Q: An isoleucine stands out from one strand of this target, offering a hydrophobic patch with lysines nearby. How does a binder meet it? The target is a cupin type-2 domain-containing protein from Campylobacterales, and the design is a 93-residue minibinder.

Target sequence: MEKIVWQNDVFNGVTIAKLFDGPHSKEIRINLEKGAQMKEHKAPGAIMVQVLSGKVDFSVGNENVILGALDMITLEPNVMHALTALENSIVRLSLSKNDDVSRVFRVLKS

Starting binder: GDEVTAIVAIDPKGRAKLFVFEDKGNWNQVSLSKNDDGLFVIDFRLTNSKGKELKSLFKELPTAKDAKALIRKELKSKEAIEELEAFIEKLAQ

Co-folded model of the target and the binder:
Amino acid sequence: MEKIVWQNDVFNGVTIAKLFDGPHSKEIRINLEKGAQMKEHKAPGAIMVQVLSGKVDFSVGNENVILGALDMITLEPNVMHALTALENSIVRLSLSKNDDVSRVFRVLKS
Amino acid sequence: GDEVTAIVAIDPKGRAKLFVFEDKGNWNQVSLSKNDDGLFVIDFRLTNSKGKELKSLFKELPTAKDAKALIRKELKSKEAIEELEAFIEKLAQ
Repeated sequence: MEKIVWQNDVFNGVTIAKLFDGPHSKEIRINLEKGAQMKEHKAPGAIMVQVLSGKVDFSVGNENVILGALDMITLEPNVMHALTALENSIVRLSLSKNDDVSRVFRVLKS
Repeated sequence: GDEVTAIVAIDPKGRAKLFVFEDKGNWNQVSLSKNDDGLFVIDFRLTNSKGKELKSLFKELPTAKDAKALIRKELKSKEAIEELEAFIEKLAQ
């Protein structure tokens, strides 16, 4: 059992920390000062982005969605996305470690 | 999948770029900015999968050419080099 502490009240530009690297996911805390921007270029597994505090403008393609505290968005692998902090924000980035065998089983069922 | 291949971040004023990537379990973190004296500031940190620091580098460099040379010398990721070199050119304008 491992407790992950997400709280970090320091907002100076952008800080990124990998808090947990487990068998099923990597858990990354991102502190964004208001106005800071972030994007992910490559993510071979599924991506979950959750705002833990603050507010972000999240974009995929030509779409923008405002995410407030506790809101989460999920993305398929390799989907390009970006976010801009509308307030000082703490963001959880969760990166899936699903193997290719699991994907093959899902394809066969469809 | 174990790769976080790239996370790119820019501070609110657009003067500092942070590039984070993971390669073979090693966490690579590169910060690039231009200070008030016009120097290119590069802060590179490398930690292994156990959180141990393997390398730390901080340089203040007078020209875009010097900054690009350091980036190419220290980084193996083509994506990171391209992103950081483009940002160096932006800062030089």

A: All structures and outcomes here are computed predictions, not measurements, and real binding may differ. That isoleucine is the target's Ile16, and the binder starts with Ile7, Leu18, Val20 and Trp27 against it. The binder's first strand makes backbone hydrogen bonds with target Gln37, Lys39 and His41, while its Glu22 forms salt bridges with target Lys18 and Lys26. Each candidate alters the parent sequence, meaning the best binder so far.

Q: What happens with histidine in place of Ala9 and phenylalanine in place of Trp27?

A: Ala9 lies against target Val14 and Met38, and Trp27, on the third strand, covers target Ile16, Lys18 and Ile28. Predicted affinity falls sharply, and no reliable binding arrangement emerges. Histidine may crowd a small hydrophobic space, or phenylalanine may cover too little, but the effects cannot be separated.

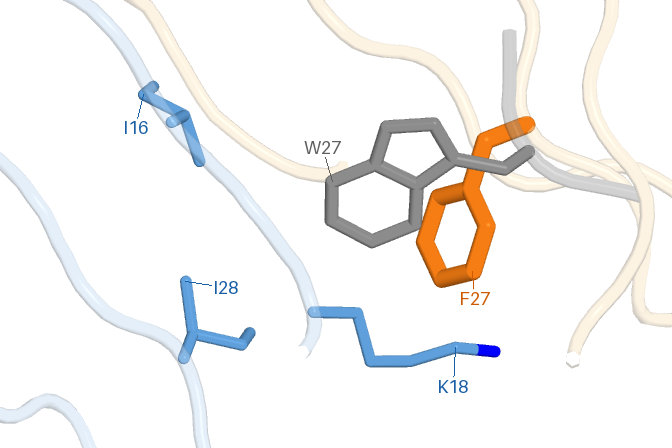
Phenylalanine (orange) in place of Trp27 (gray), laid onto the parent's pose, with target Ile16, Lys18 and Ile28 (blue). Throughout, dashed lines are the polar contacts of just the one model drawn; the text follows the consensus of the predictions, so the two can differ.

Q: And aspartate in place of Thr5?

A: Thr5, on the first strand, only grazes target Lys42. Predicted affinity falls, and the binder's placement becomes uncertain. Aspartate suits strands less well than threonine, which may matter more than any attraction to the lysine.

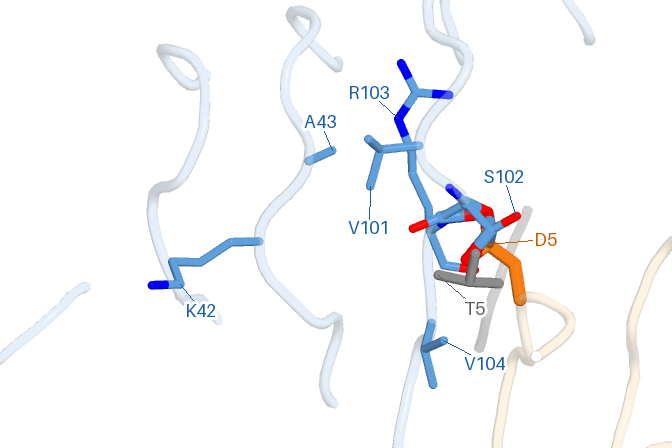
Aspartate in place of Thr5, with target Lys42, Ala43 and Arg103.

Q: How about glycine in place of Glu3, with glutamate in place of Pro12?

A: Both sit in loops. Glu3 has no lasting contact, whereas Pro12 rests on the target from Glu33 to Ala36. This candidate's predicted affinity falls, with no dependable pose. Looser loops or repulsion from target Glu33 could contribute, though neither change is isolated.

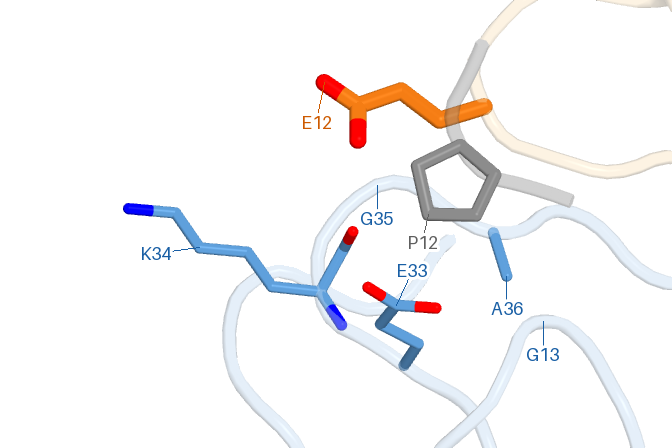
Glutamate in place of Pro12, with target Gly13 and Glu33 through Ala36.

Q: What of glycine in place of Ala6 and valine in place of Pro12?

A: Ala6 touches target His41 and shares a backbone hydrogen bond with it, and Pro12 has the contacts just described. There is a large fall in predicted affinity, and the complex is not confidently modelled. Both changes free the backbone, so either might unsettle the first strand.

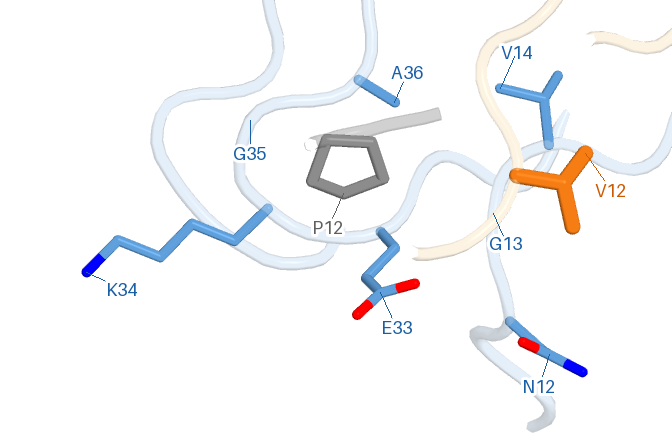
Valine in place of Pro12, laid onto the parent's pose, with target Val14 and Glu33 through Ala36.

Q: What does glutamate in place of Gln29 do?

A: Gln29, on the third strand, brushes target Ile16. Predicted affinity falls. No trustworthy pose shows why, but a charge may be poorly tolerated beside that hydrophobic side chain.

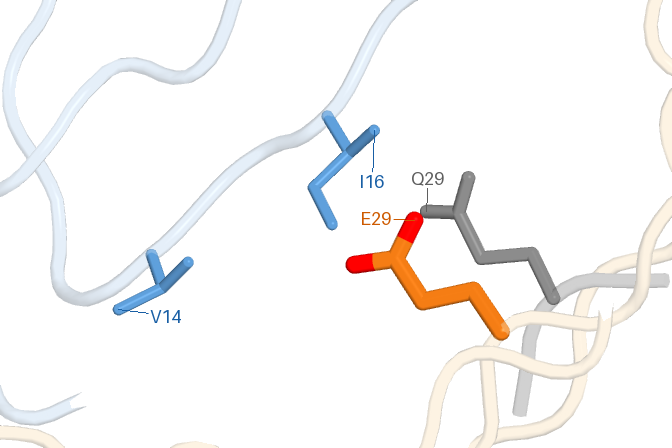
Glutamate in place of Gln29, with target Val14 and Ile16.

Q: And glutamate in place of the binder's Ala16?

A: This second-strand alanine makes no consistent contact with the target. Predicted affinity rises, and the candidate becomes the parent sequence. The glutamate finds no steady partner either, but the pose shifts: binder Glu3 meets target Pro44, and binder Ala6 gains a backbone hydrogen bond with target Lys42. The benefit appears indirect.

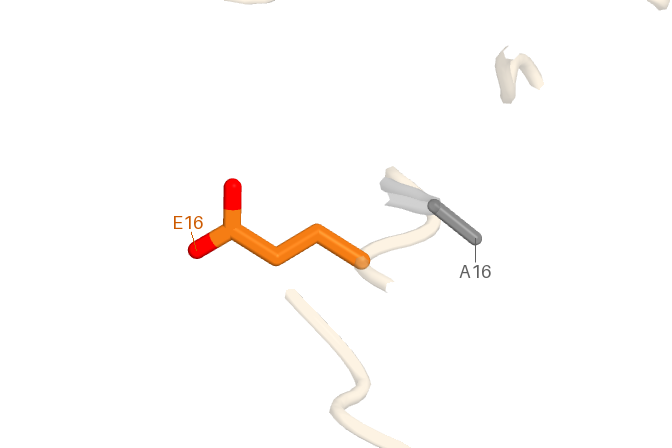
Glutamate in place of binder Ala16, with the old binder laid onto the new pose.

Q: What follows from arginine in place of Glu79?

A: In this parent, Glu79 on the second helix forms a salt bridge with target Lys42. Predicted affinity falls steeply. Arginine merely skims target His41, binder Ala6 loses its bond to target Lys42, and binder Thr5 leaves target Leu95. Reversing the charge probably turns an attraction into a repulsion.

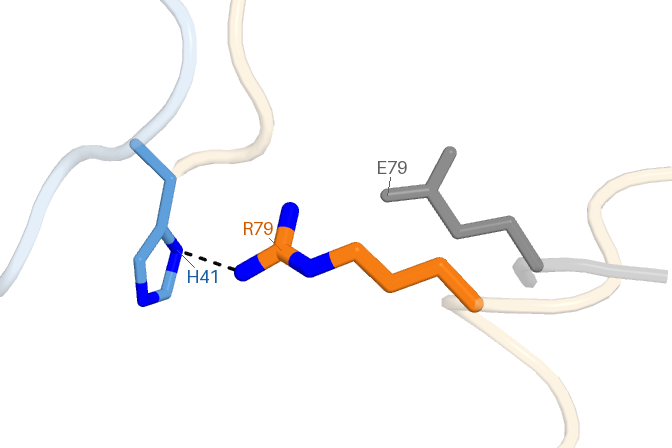
Arginine in place of Glu79, with target His41 and the old binder laid onto the new pose.

Q: How does methionine in place of Phe19 fare?

A: Phe19, on the second strand, now presses against target Ile16. The change brings a large fall in predicted affinity. Methionine keeps no stable contact, and the backbone bond from binder Ala6 to target Lys42 goes too. A flexible chain seems a poor substitute for the flat ring.

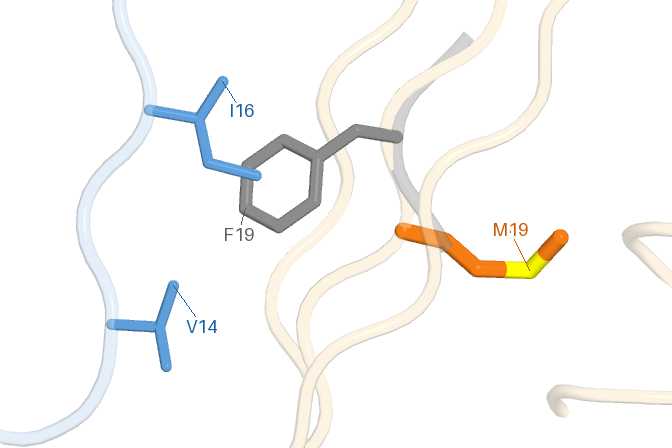
Methionine in place of Phe19, with target Val14 and Ile16.

Q: What about glutamine in place of Leu91?

A: Leu91, late in the second helix, has no regular target contact. Predicted affinity rises, so this change joins Glu16 in the parent sequence. Glutamine also stays off the target, yet the pose moves. Binder Phe19 reaches target Val14, while target Lys18 gains a salt bridge from binder Asp23 and a hydrogen bond from the backbone of binder Gly25. Contacts with target Pro44 and Leu95 and the backbone bond to target Lys42 are lost. The contacts do not explain how glutamine prompts this.

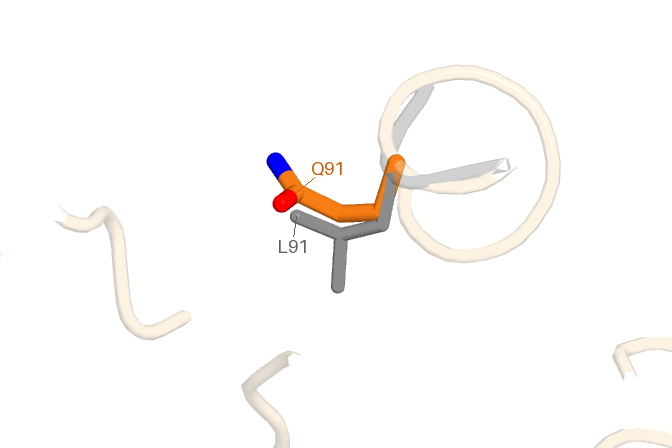
Glutamine in place of Leu91, with the old binder laid onto the new pose.

Q: And valine in place of Ile10, together with methionine in place of Lys68?

A: Ile10 pairs its backbone with target Gln37 and leans on both that residue and target Lys39. Lys68, in the first helix, has no steady contact. Predicted affinity rises, and both changes carry forward. Valine keeps the backbone bond and the Lys39 contact, while methionine stays off the target. Valine suits a strand, but the credit could belong to either change.

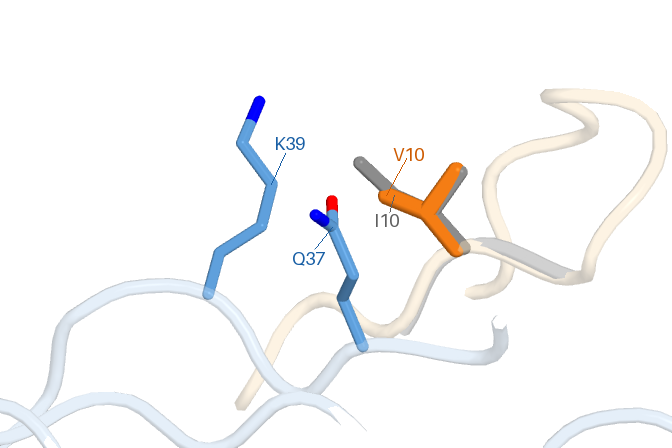
Valine in place of Ile10, with target Gln37 and Lys39.

Q: What happens with alanine in place of that Val10?

A: Val10 bonds to target Gln37 and rests against target Lys39. Predicted affinity falls a long way. Alanine retains the backbone bond but loses the packing, and in the shifted pose target Lys39 also loses its packing with binder Val8 and a salt bridge that binder Glu16 makes in the parent. New contacts with target Val14, Ile16 and Leu95 evidently do not compensate. A branched side chain probably steadies both the strand and the lysine.

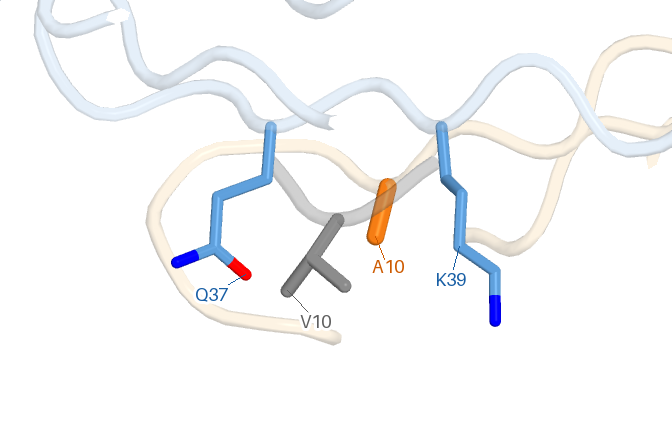
Alanine in place of Val10, with target Gln37 and Lys39.

Q: How about glutamine in place of Asp11?

A: Asp11 ends the first strand, in faint contact with target Gly13 and Ala36. Predicted affinity falls sharply, leaving no reliable pose. Such light contacts do not account for so large an effect.

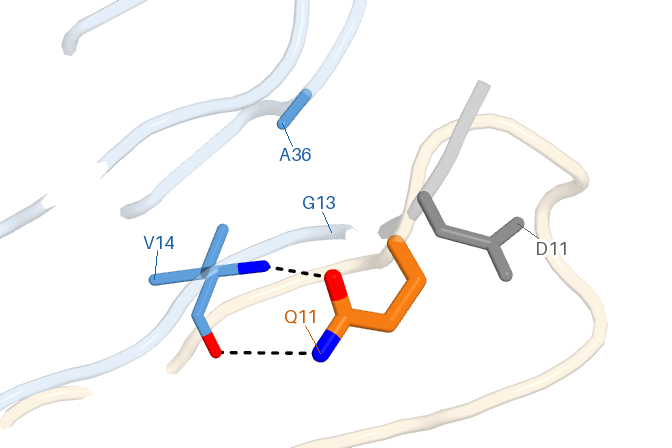
Glutamine in place of Asp11, with target Gly13, Val14 and Ala36.

Q: And glutamate in place of Asp11?

A: This keeps the charge of the aspartate that grazes target Gly13 and Ala36, on a longer side chain. Again the fall in predicted affinity is large. Glutamate settles against target Gly13, but the binder takes a different pose, suggesting that negative charge alone is not enough.

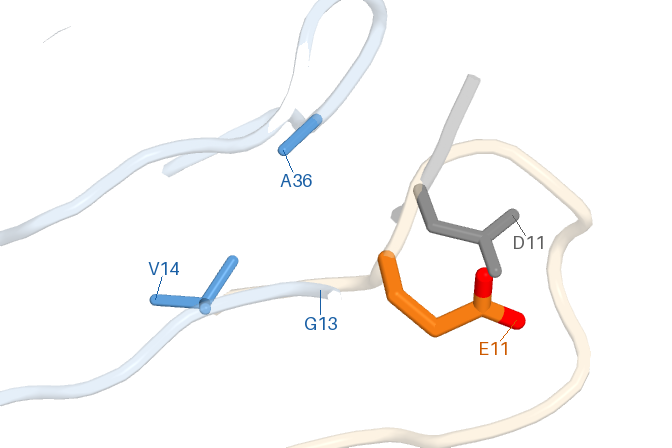
Glutamate in place of Asp11, with target Gly13, Val14 and Ala36.

Q: What does tyrosine in place of Phe19 do?

A: The parent's ring lies across target Val14 and Ile16. With a hydroxyl added, predicted affinity falls. Tyrosine stays on Ile16 but exchanges the packing on Val14 for a hydrogen bond to its backbone. That bond may not repay the cost of taking the hydroxyl out of water.

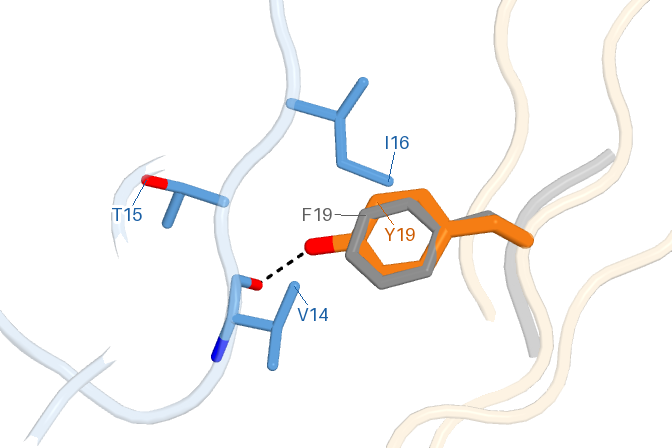
Tyrosine in place of Phe19, with target Val14, Thr15 and Ile16.

Q: What of glutamate in place of Ser49?

A: Ser49, in a loop, shares a backbone hydrogen bond with target Asp21. Predicted affinity falls heavily. The bond disappears, and glutamate hardly reaches target Lys18 and Asp21. Repulsion between the acidic groups plausibly pushes the loop away.

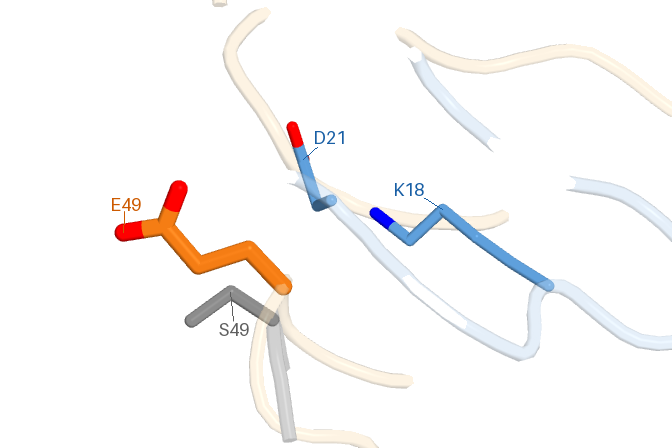
Glutamate in place of Ser49, with target Lys18 and Asp21 and the old binder laid onto the new pose.

Q: How does a candidate fare with isoleucine in place of Phe19 and glutamine in place of Asp23?

A: Phe19 covers target Val14 and Ile16, while Asp23 forms salt bridges with target Lys18 and Lys26, close to the like-charged target Asp21. Predicted affinity falls. Isoleucine holds only Ile16, and glutamine has a backbone hydrogen bond to Lys26 instead of the bridges. Binder Phe21 also leaves target Ile16, though binder Glu3 regains target Pro44. Lost hydrophobic cover, lost charge pairing or both could be responsible.

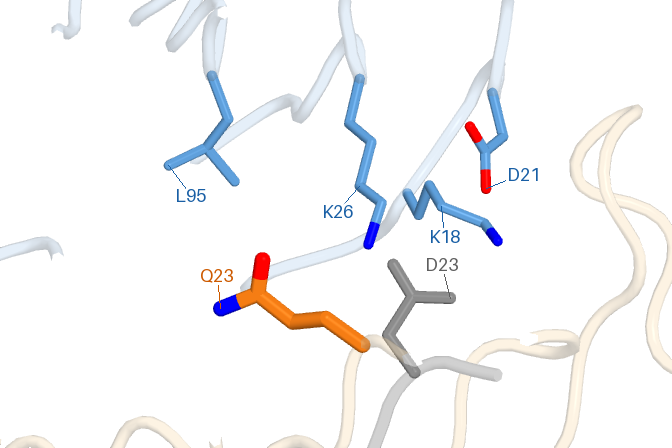
Glutamine in place of Asp23, with target Lys18, Asp21, Lys26 and Leu95.

Q: And serine in place of Asp11, with proline in place of Gln29?

A: Asp11 skims target Gly13 and Ala36, and Gln29 now rests on target Ile16 and hydrogen bonds to its backbone. The pair produces a steep fall in predicted affinity. Serine keeps the faint contacts, but proline loses the bond and scarcely meets Ile16, and binder Asp23 loses its bridge to target Lys18. Proline may distort the third strand, although the other results at position 11 make serine a suspect too.

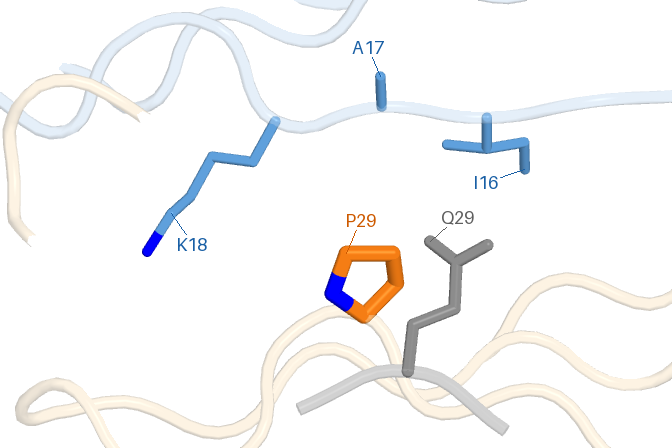
Proline in place of Gln29, with target Ile16, Ala17 and Lys18.

Q: What about asparagine in place of Asp11?

A: This puts a neutral group of similar size where aspartate brushes target Gly13 and Ala36. Predicted affinity falls greatly, and the binder cannot be placed with confidence. Taken with glutamate, this suggests that both short reach and charge matter, perhaps to shape the binder's adjoining turn.

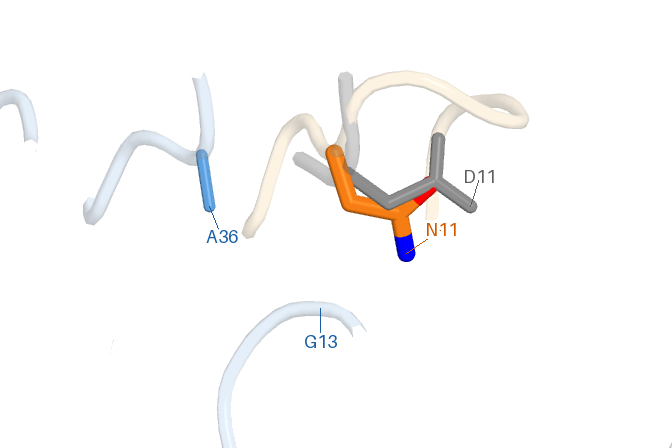
Asparagine in place of Asp11, with target Gly13 and Ala36.

Q: What happens with valine in place of Pro12 and histidine in place of Phe19?

A: Pro12 sits against target Glu33, Gly35 and Ala36, and Phe19 against target Val14 and Ile16. Predicted affinity falls sharply. Valine loses Ala36, histidine loses Val14, and binder Asp23 no longer packs against target Lys26. A looser loop and a more polar ring may each contribute.

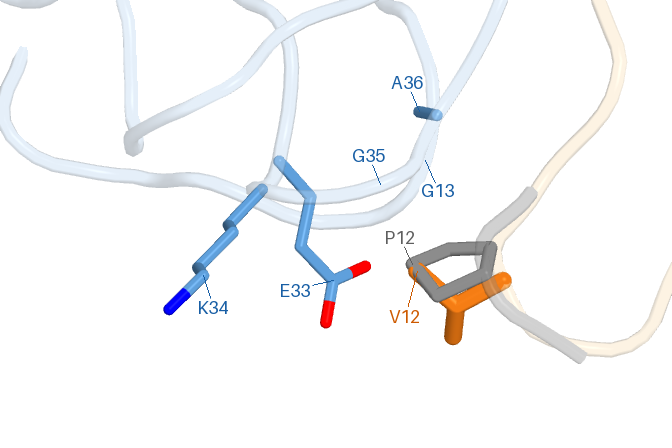
Valine in place of Pro12, with target Gly13 and Glu33 through Ala36.

Q: Which design comes out best overall?

A: It is the one with glutamate in place of Ala16, glutamine in place of Leu91, valine in place of Ile10 and methionine in place of Lys68. Its predicted affinity is far above that of the start, and its interface is confidently modelled.

Final binder: GDEVTAIVAVDPKGREKLFVFEDKGNWNQVSLSKNDDGLFVIDFRLTNSKGKELKSLFKELPTAKDAMALIRKELKSKEAIEELEAFIEKQAQ

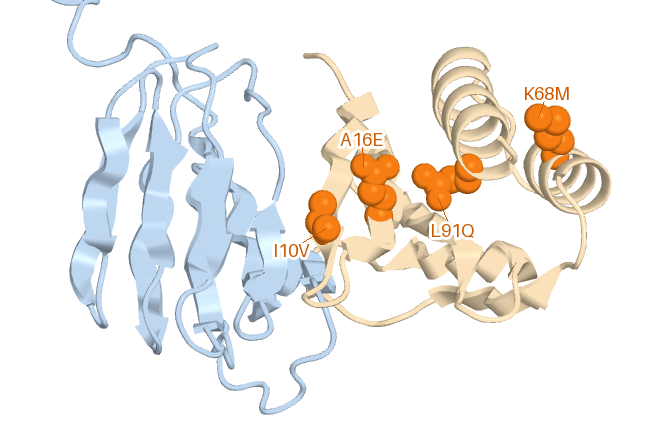
The whole final complex, with the target pale blue, the binder pale orange and side chains that differ from the start as orange spheres.

Q: So what does this target want from a binder?

A: The predictions favor a first strand whose positions 8 and 10 pair with the backbone of target Lys39 and Gln37. A branched side chain at 10 rests on that lysine, and binder Glu16 pairs with its charge. Aspartate is preferred at 11 despite its faint contacts. Ala9, Pro12 and Trp27 also supply packing, though they are only ever changed alongside other residues.

Over target Val14 and Ile16, the predictions favor a nonpolar ring, binder Phe19, supported by Phe21 and a neutral, hydrogen-bonding Gln29. Nearby, the modelled charges complement each other, with binder Asp23 at target Lys18 and Lys26, and binder Lys50 at target Glu2.

They disfavor acidic residues at binder positions 5, 29 and 49, arginine at 79, alanine at 10, and flexible or polar replacements for Phe19. Positions without target contacts deserve attention as well, since glutamine at 91 accompanies a better predicted fit without joining the interface itself.